User: The target is a polymerase nucleotidyl transferase domain-containing protein from Chloroflexota.

Target sequence: MTALATETQLQALRERMRREQARAAKRAAEARAYLPEIVRILVARYGATRVVLFGSLARGDFDEDSDIDIAADNLAGVRLYRAMGELSRNAPCWVDLKPLDELPPAFCARVQDE

Starting antibody Fv, numbered sequentially along each chain: VH: EVQLQQSGPELVQPGASVKISCKTSGYTSTNPHRHWVKQSHGKSLEWIGGIHLTSEWKSYKQSFKDKATLTVDKSSSTAYMELNSLTSEDSAVYYCATMQFDYWGQGTLVTVSA VL: DILLTQSPAILSVSPGERVSFSCRASQSIGMLVHWFQQRINGSPRLLIEYAIVLESGIPSRFSGSGSGTDFTLTINSVESEDIADYYCQQQKTKYSTFGSGTKLEIK

Here is the predicted structure of the unmutated complex.
Amino acid sequence: MTALATETQLQALRERMRREQARAAKRAAEARAYLPEIVRILVARYGATRVVLFGSLARGDFDEDSDIDIAADNLAGVRLYRAMGELSRNAPCWVDLKPLDELPPAFCARVQDE
Amino acid sequence: EVQLQQSGPELVQPGASVKISCKTSGYTSTNPHRHWVKQSHGKSLEWIGGIHLTSEWKSYKQSFKDKATLTVDKSSSTAYMELNSLTSEDSAVYYCATMQFDYWGQGTLVTVSA
Amino acid sequence: DILLTQSPAILSVSPGERVSFSCRASQSIGMLVHWFQQRINGSPRLLIEYAIVLESGIPSRFSGSGSGTDFTLTINSVESEDIADYYCQQQKTKYSTFGSGTKLEIK
Repeated sequence: MTALATETQLQALRERMRREQARAAKRAAEARAYLPEIVRILVARYGATRVVLFGSLARGDFDEDSDIDIAADNLAGVRLYRAMGELSRNAPCWVDLKPLDELPPAFCARVQDE
Repeated sequence: EVQLQQSGPELVQPGASVKISCKTSGYTSTNPHRHWVKQSHGKSLEWIGGIHLTSEWKSYKQSFKDKATLTVDKSSSTAYMELNSLTSEDSAVYYCATMQFDYWGQGTLVTVSA
Repeated sequence: DILLTQSPAILSVSPGERVSFSCRASQSIGMLVHWFQQRINGSPRLLIEYAIVLESGIPSRFSGSGSGTDFTLTINSVESEDIADYYCQQQKTKYSTFGSGTKLEIK
């Protein structure tokens, strides 16, 4: 072998990478589809007035090992952890919930969910 | 009330595989995560991994990535765990549970023959 | 991984006594600790969520406390049906871990 076997190996690698990218895009879409429910729960049940998406889902590099990263106001103590558990119960993956004032303002400005 | 019903006990030979089922009754759409826990005799509980019944997203503890395979049957809301290449160290009771661990199956005893 | 250390391994008390179970985390986990009871031949049963929240149907003699790295489960007046193993669990991350357990014996 020389060029032909090398081309076959390169094509197989490219195809594997395309499949992995397609799966990651599907996972990101599934995660984003859950965001309205996250907002509804945090606002209606937990009194949040601002809900912010951050992390890999906000940046666009979400993969199958990623969590949904959310920040919200008016959450502290046990309420924060109860909200996180409720959000994760039905989400397609783990939801990491933080108090809004723990985030740098630059990250908060990238994505806004209501 | 939710119940997780697991398949019955297994007595198997070293090197074999076993597939354990975990079927939900009365609890279908609002808590779709199933987690698996190992308990060897006289030892603590060890988390193996988890799977989402509809999205099929999975996660594994690193030490179990080559030992366990998690799958689902979406139509019956049944989760499965397959354990491969069994040794005496795999003899244990295996539990399935919901994500908050508020509901547990009855356990499945797997005995790898001595 | 976050390690949970439970002590002591065995508690032996008389009926009616107050008993406390210790759980220590290798790093701060906020209040993301849960406590479980496991009777002989039984499945684990959730007692306490988020360090302090008593699960529905659990007797009020059970309580939990702590945050950060040190957590305590307390039974104010032990009854014979409380004979069991008790485990703490962390859910700070999706890679959950359990403590080694404490066995409660009644004299």

Reply: All structures and binding changes here are computational predictions, not measurements.

User: What happens with heavy H33S and light T93F?

Reply: Heavy H33 hydrogen-bonds to the backbone of target S88 and A91, while light T93 grazes target W94. The pair is predicted to be very damaging, leaving no reliable pose. Serine may be too short to reach that backbone, though the phenylalanine could also contribute.

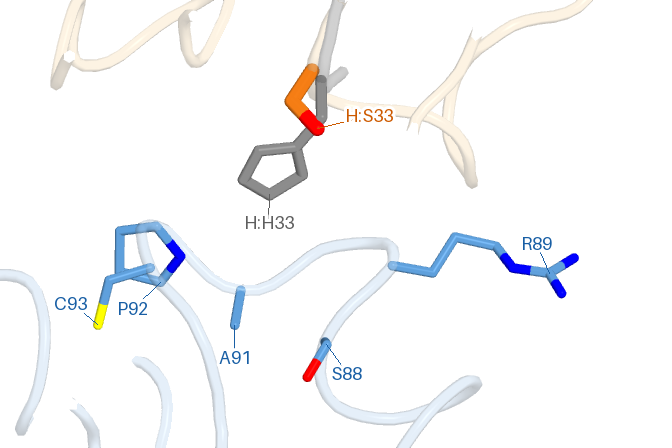
Heavy H33S on the parent's pose near target S88 and A91, with old side chains gray, new ones orange and target residues blue. Here and below, any dashes link polar atoms that lie close in one sampled model; a bond that most other predictions lack is treated as absent in the text.

User: And heavy Q100G with light M31L and K92L?

Reply: Heavy Q100 hydrogen-bonds to target R89, light M31 lies against target V78 and Y81, and light K92 brushes target W94. These swaps are predicted to be harmless, without clear benefit. The leucine at light 31 adds target G77, perhaps offsetting the lost hydrogen bond. The parent sequence stays.

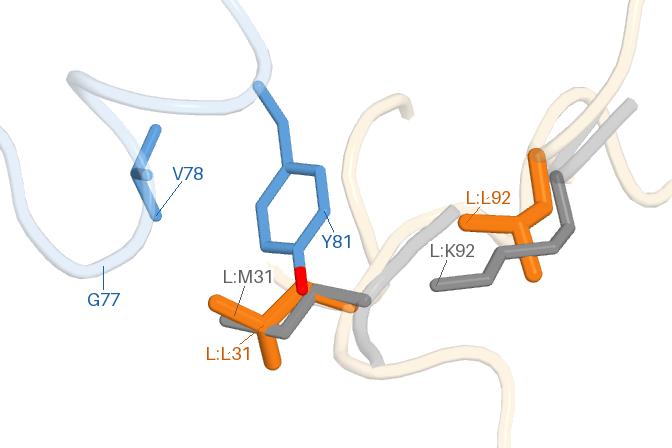
Light M31L and K92L, with target G77, V78 and Y81.

User: What about heavy T30G and light G30K?

Reply: Heavy T30 skims target R89 and N90, and light G30 skims target Y81. The variant is predicted to improve binding and becomes the parent sequence. Light K30 rests on Y81 and forms a salt bridge with target E102, a plausible source of the gain, although neither swap is tested alone.

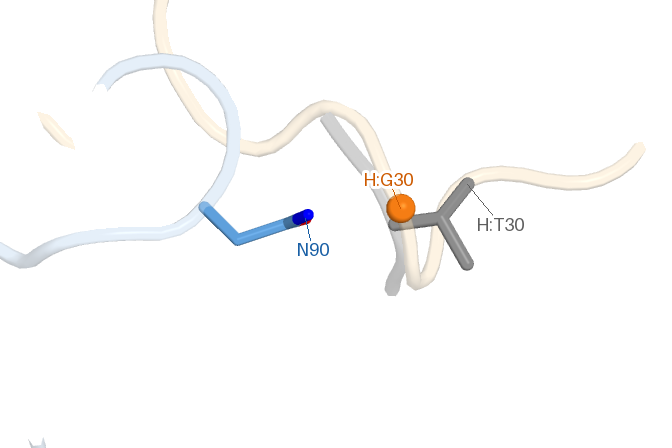
Heavy T30G beside target N90.

User: How do heavy G30E, P32S and H52E fare?

Reply: G30 lightly touches target R89 and N90, P32 meets N90, and H52 contacts target P92 and hydrogen-bonds to the A91 backbone. Together the swaps are predicted to impair binding severely, and no credible pose emerges. Glutamate may be a poor substitute for a ring lying against proline.

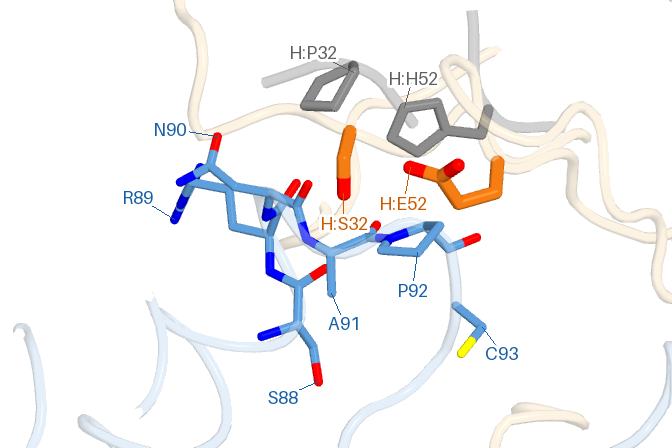
Heavy H52E and P32S on the parent's pose, by target N90, A91 and P92.

User: Suppose we make heavy N31Y, H33V and H52M?

Reply: N31 leans on target R89, and the histidines bond to the target backbone at S88 and A91. This set is predicted to be very harmful, with no dependable placement. Valine and methionine cannot donate side-chain hydrogen bonds, which may explain it.

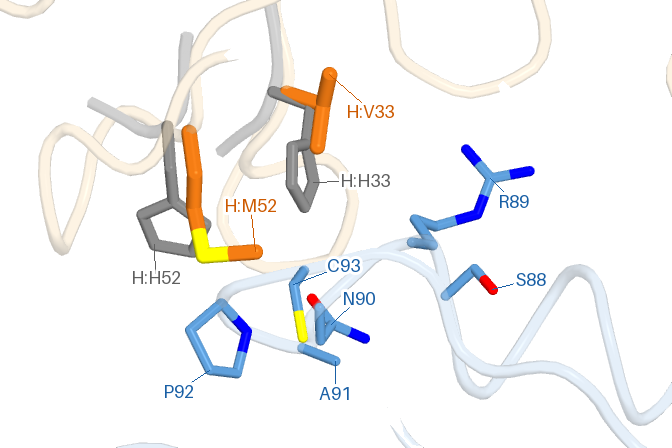
Heavy H52M and H33V on the parent's pose, along target S88 to C93.

User: What do light Y50M and V53I do?

Reply: Y50 sits against target Y81 and R82 and bonds to the Y81 backbone, while V53 touches target V78. The swaps are predicted to impair binding sharply, and the pose becomes uncertain. Methionine lacks both ring and hydroxyl, probably a bigger change than isoleucine's extra carbon.

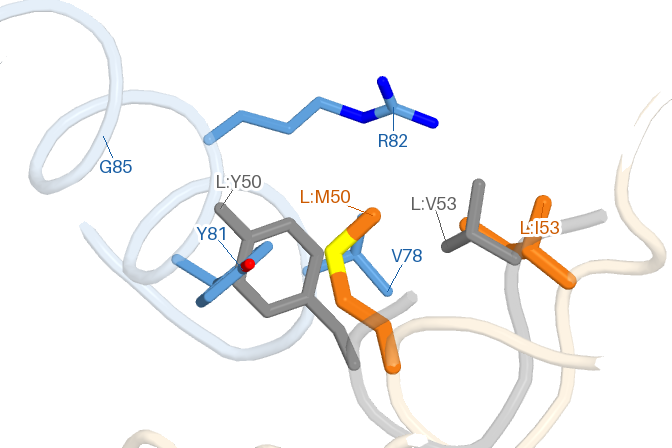
Light Y50M and V53I near target V78, Y81 and R82.

User: How about heavy T54D and Q100G with light K92L?

Reply: Heavy T54 has no lasting target contact, heavy Q100 now touches target R89 and bonds to the G85 backbone, and light K92 grazes target W94. The combination is predicted to be advantageous, so all three enter the parent sequence.

The new residues make little contact themselves. Elsewhere, heavy M99 and light E49 reach R89 and light Q91 meets W94, while heavy H52 loses its hydrogen bond. Glycine may free room around R89, but a similar variant was neutral earlier, so the cause is unclear.

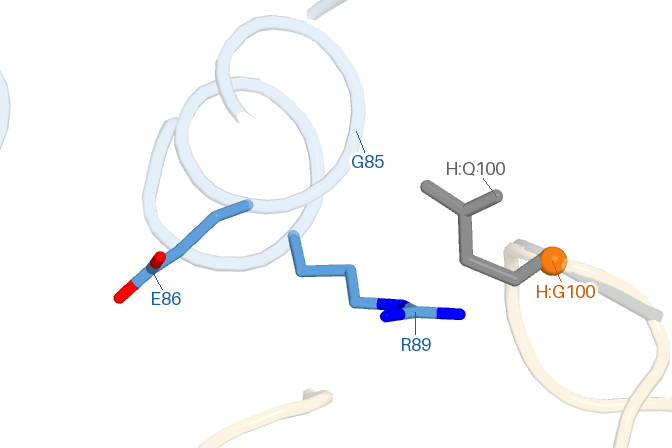
Heavy Q100G with target G85, E86 and R89.

User: And heavy W57E with light I52F?

Reply: Heavy W57 covers target R27, E30, F62, P92 and C93 and hydrogen-bonds to E30. Light I52 touches target V78. The pair is predicted to be highly damaging, with no trustworthy pose. A small acid probably cannot replace tryptophan's broad surface.

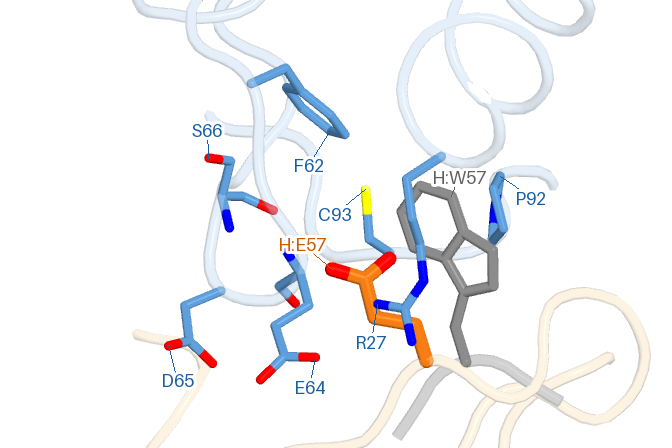
Heavy W57E on the parent's pose, near target R27, F62 and P92.

User: What of heavy H33D with light L32Y and L92A?

Reply: Heavy H33 keeps its backbone bonds and touches target R89 and P92. Light L32 nestles against target Y81 and M84, and light L92 brushes target W94. Binding is predicted to be greatly impaired, and the placement is unresolved. Aspartate cannot donate histidine's hydrogen bonds, and tyrosine may crowd the target helix.

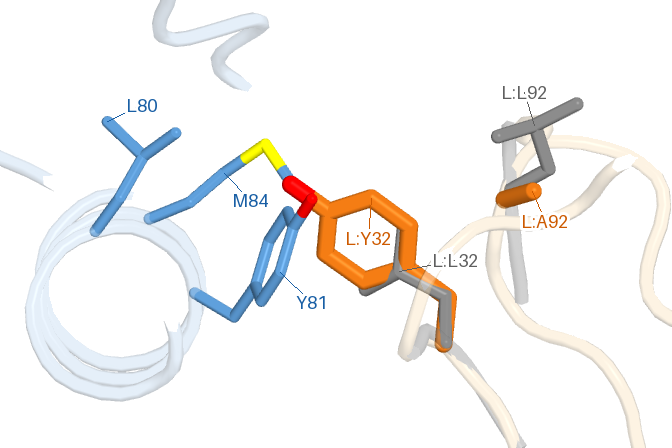
Light L32Y and L92A on the parent's pose, with target L80, Y81 and M84.

User: Where do light Y50L, Q91Y and T93S lead?

Reply: Y50 lies on target Y81 and R82, Q91 meets target W94, and T93 skims it. The variant is predicted to be very harmful and finds no convincing pose. Leucine, like methionine, may lack the flat face this spot needs, though the other swaps cloud that inference.

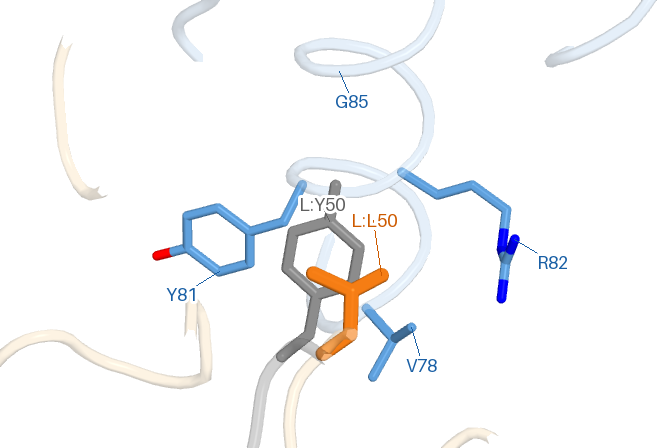
Light Y50L beside target V78, Y81 and R82.

User: What about heavy N31D with light I29V and M31L?

Reply: Heavy N31 now only grazes target R89, light I29 has no consistent contact, and light M31 touches target V78 and Y81. These swaps are predicted to be helpful and join the parent sequence. Heavy D31 settles against R89 and light L31 adds target G77, though light E49 loses its salt bridge to R89. Charge complementarity and a snugger hydrophobic fit could both contribute.

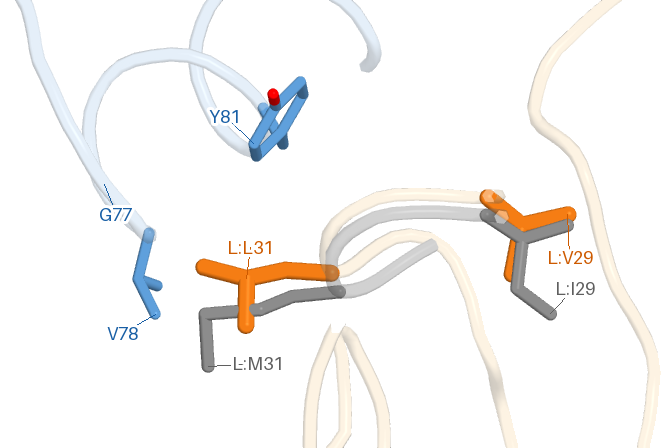
Light M31L and I29V, with target G77, V78 and Y81.

User: And heavy D31F with light K94Q?

Reply: Heavy D31 rests on target R89. Light K94 forms a salt bridge with target D67, bonds to the D65 backbone and lies against W94. The pair is predicted to impair binding greatly. Heavy F31 makes no stable contact, and light Q94 keeps only W94, suggesting that the lost charges matter.

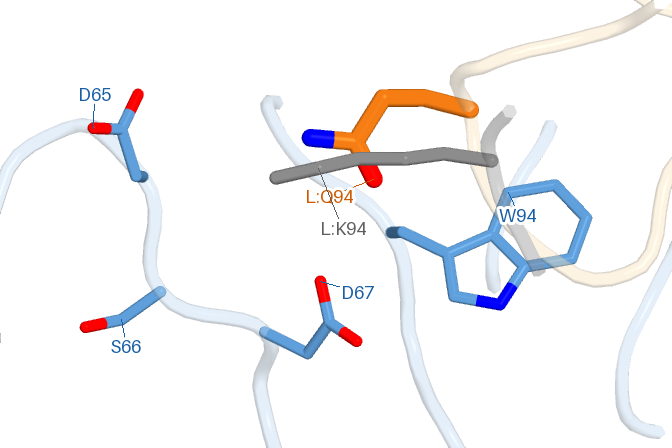
Light K94Q by target D65, D67 and W94.

User: How do heavy D31N and M99S compare?

Reply: D31 contacts target R89, and M99 contacts target S88. This variant is predicted to be harmful, though less drastically. S99 gains a bond to the R89 backbone, but N31 merely brushes target N90, and heavy W57 loses its bond to target E30. The gains apparently do not cover the losses.

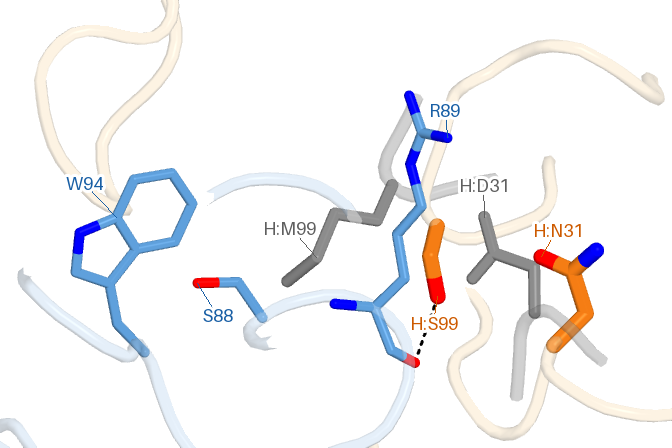
Heavy M99S and D31N, with target S88, R89 and W94.

User: What happens with heavy W57D, light Y50V and light K94M?

Reply: Heavy W57 spans the patch around target F62, light Y50 holds target V78, Y81 and R82, and light K94 pairs with target D67. The swaps are predicted to be severely damaging, without a reliable pose. Removing two aromatic surfaces and a salt bridge probably leaves too little to anchor the antibody.

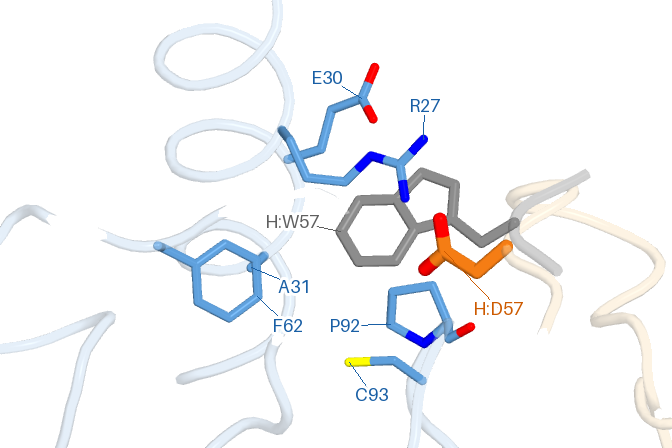
Heavy W57D on the parent's pose, near target R27, E30, F62 and P92.

User: And light L31Y, L32K and K94T?

Reply: The leucines flank target Y81, and K94 engages target D65, D67 and W94. Binding is predicted to be strongly impaired, with no settled pose. Added bulk and charge may disrupt the hydrophobic patch, while threonine cannot form the salt bridge.

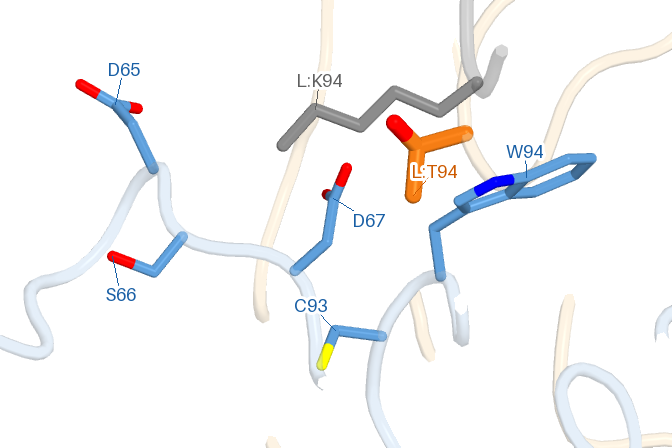
Light K94T on the parent's pose, by target D65, D67 and W94.

User: Which design is best overall, and what does this target want?

Reply: The best carries heavy T30G, N31D, T54D and Q100G with light I29V, G30K, M31L and K92L. It is predicted to bind far better than the start, with moderate confidence in its interface.

Final sequence: VH: EVQLQQSGPELVQPGASVKISCKTSGYTSGDPHRHWVKQSHGKSLEWIGGIHLDSEWKSYKQSFKDKATLTVDKSSSTAYMELNSLTSEDSAVYYCATMGFDYWGQGTLVTVSA VL: DILLTQSPAILSVSPGERVSFSCRASQSVKLLVHWFQQRINGSPRLLIEYAIVLESGIPSRFSGSGSGTDFTLTINSVESEDIADYYCQQQLTKYSTFGSGTKLEIK

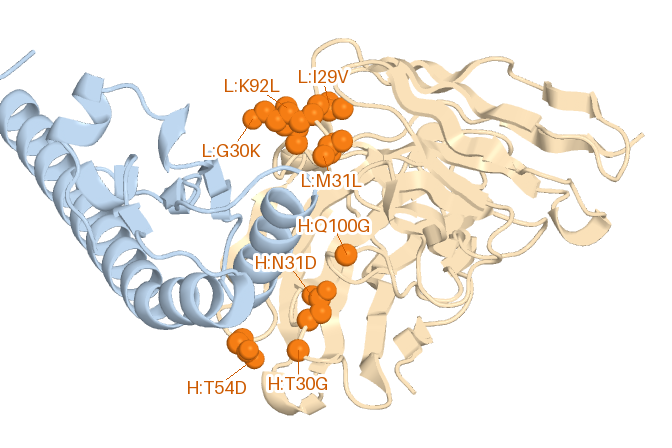
The final complex, target pale blue and binder pale orange, with changed side chains as orange spheres.

Since swaps come in groups, each position's role is inferred. On the heavy chain, the predictions favor tryptophan at 57 over the target F62 patch, histidine at 33 bonding to the target S88 and A91 backbone, and histidine at 52 against target P92. They also favor aspartate at 31 beside target R89 and methionine at 99 on target S88.

On the light chain, they favor tyrosine at 50, leucines at 31 and 32 and lysine at 30 around target Y81, aliphatic side chains at 52 and 53 on target V78, and lysine at 94 facing target D67. They argue against removing these rings, neutralizing light K94, or putting bulky or charged residues in place of those two leucines.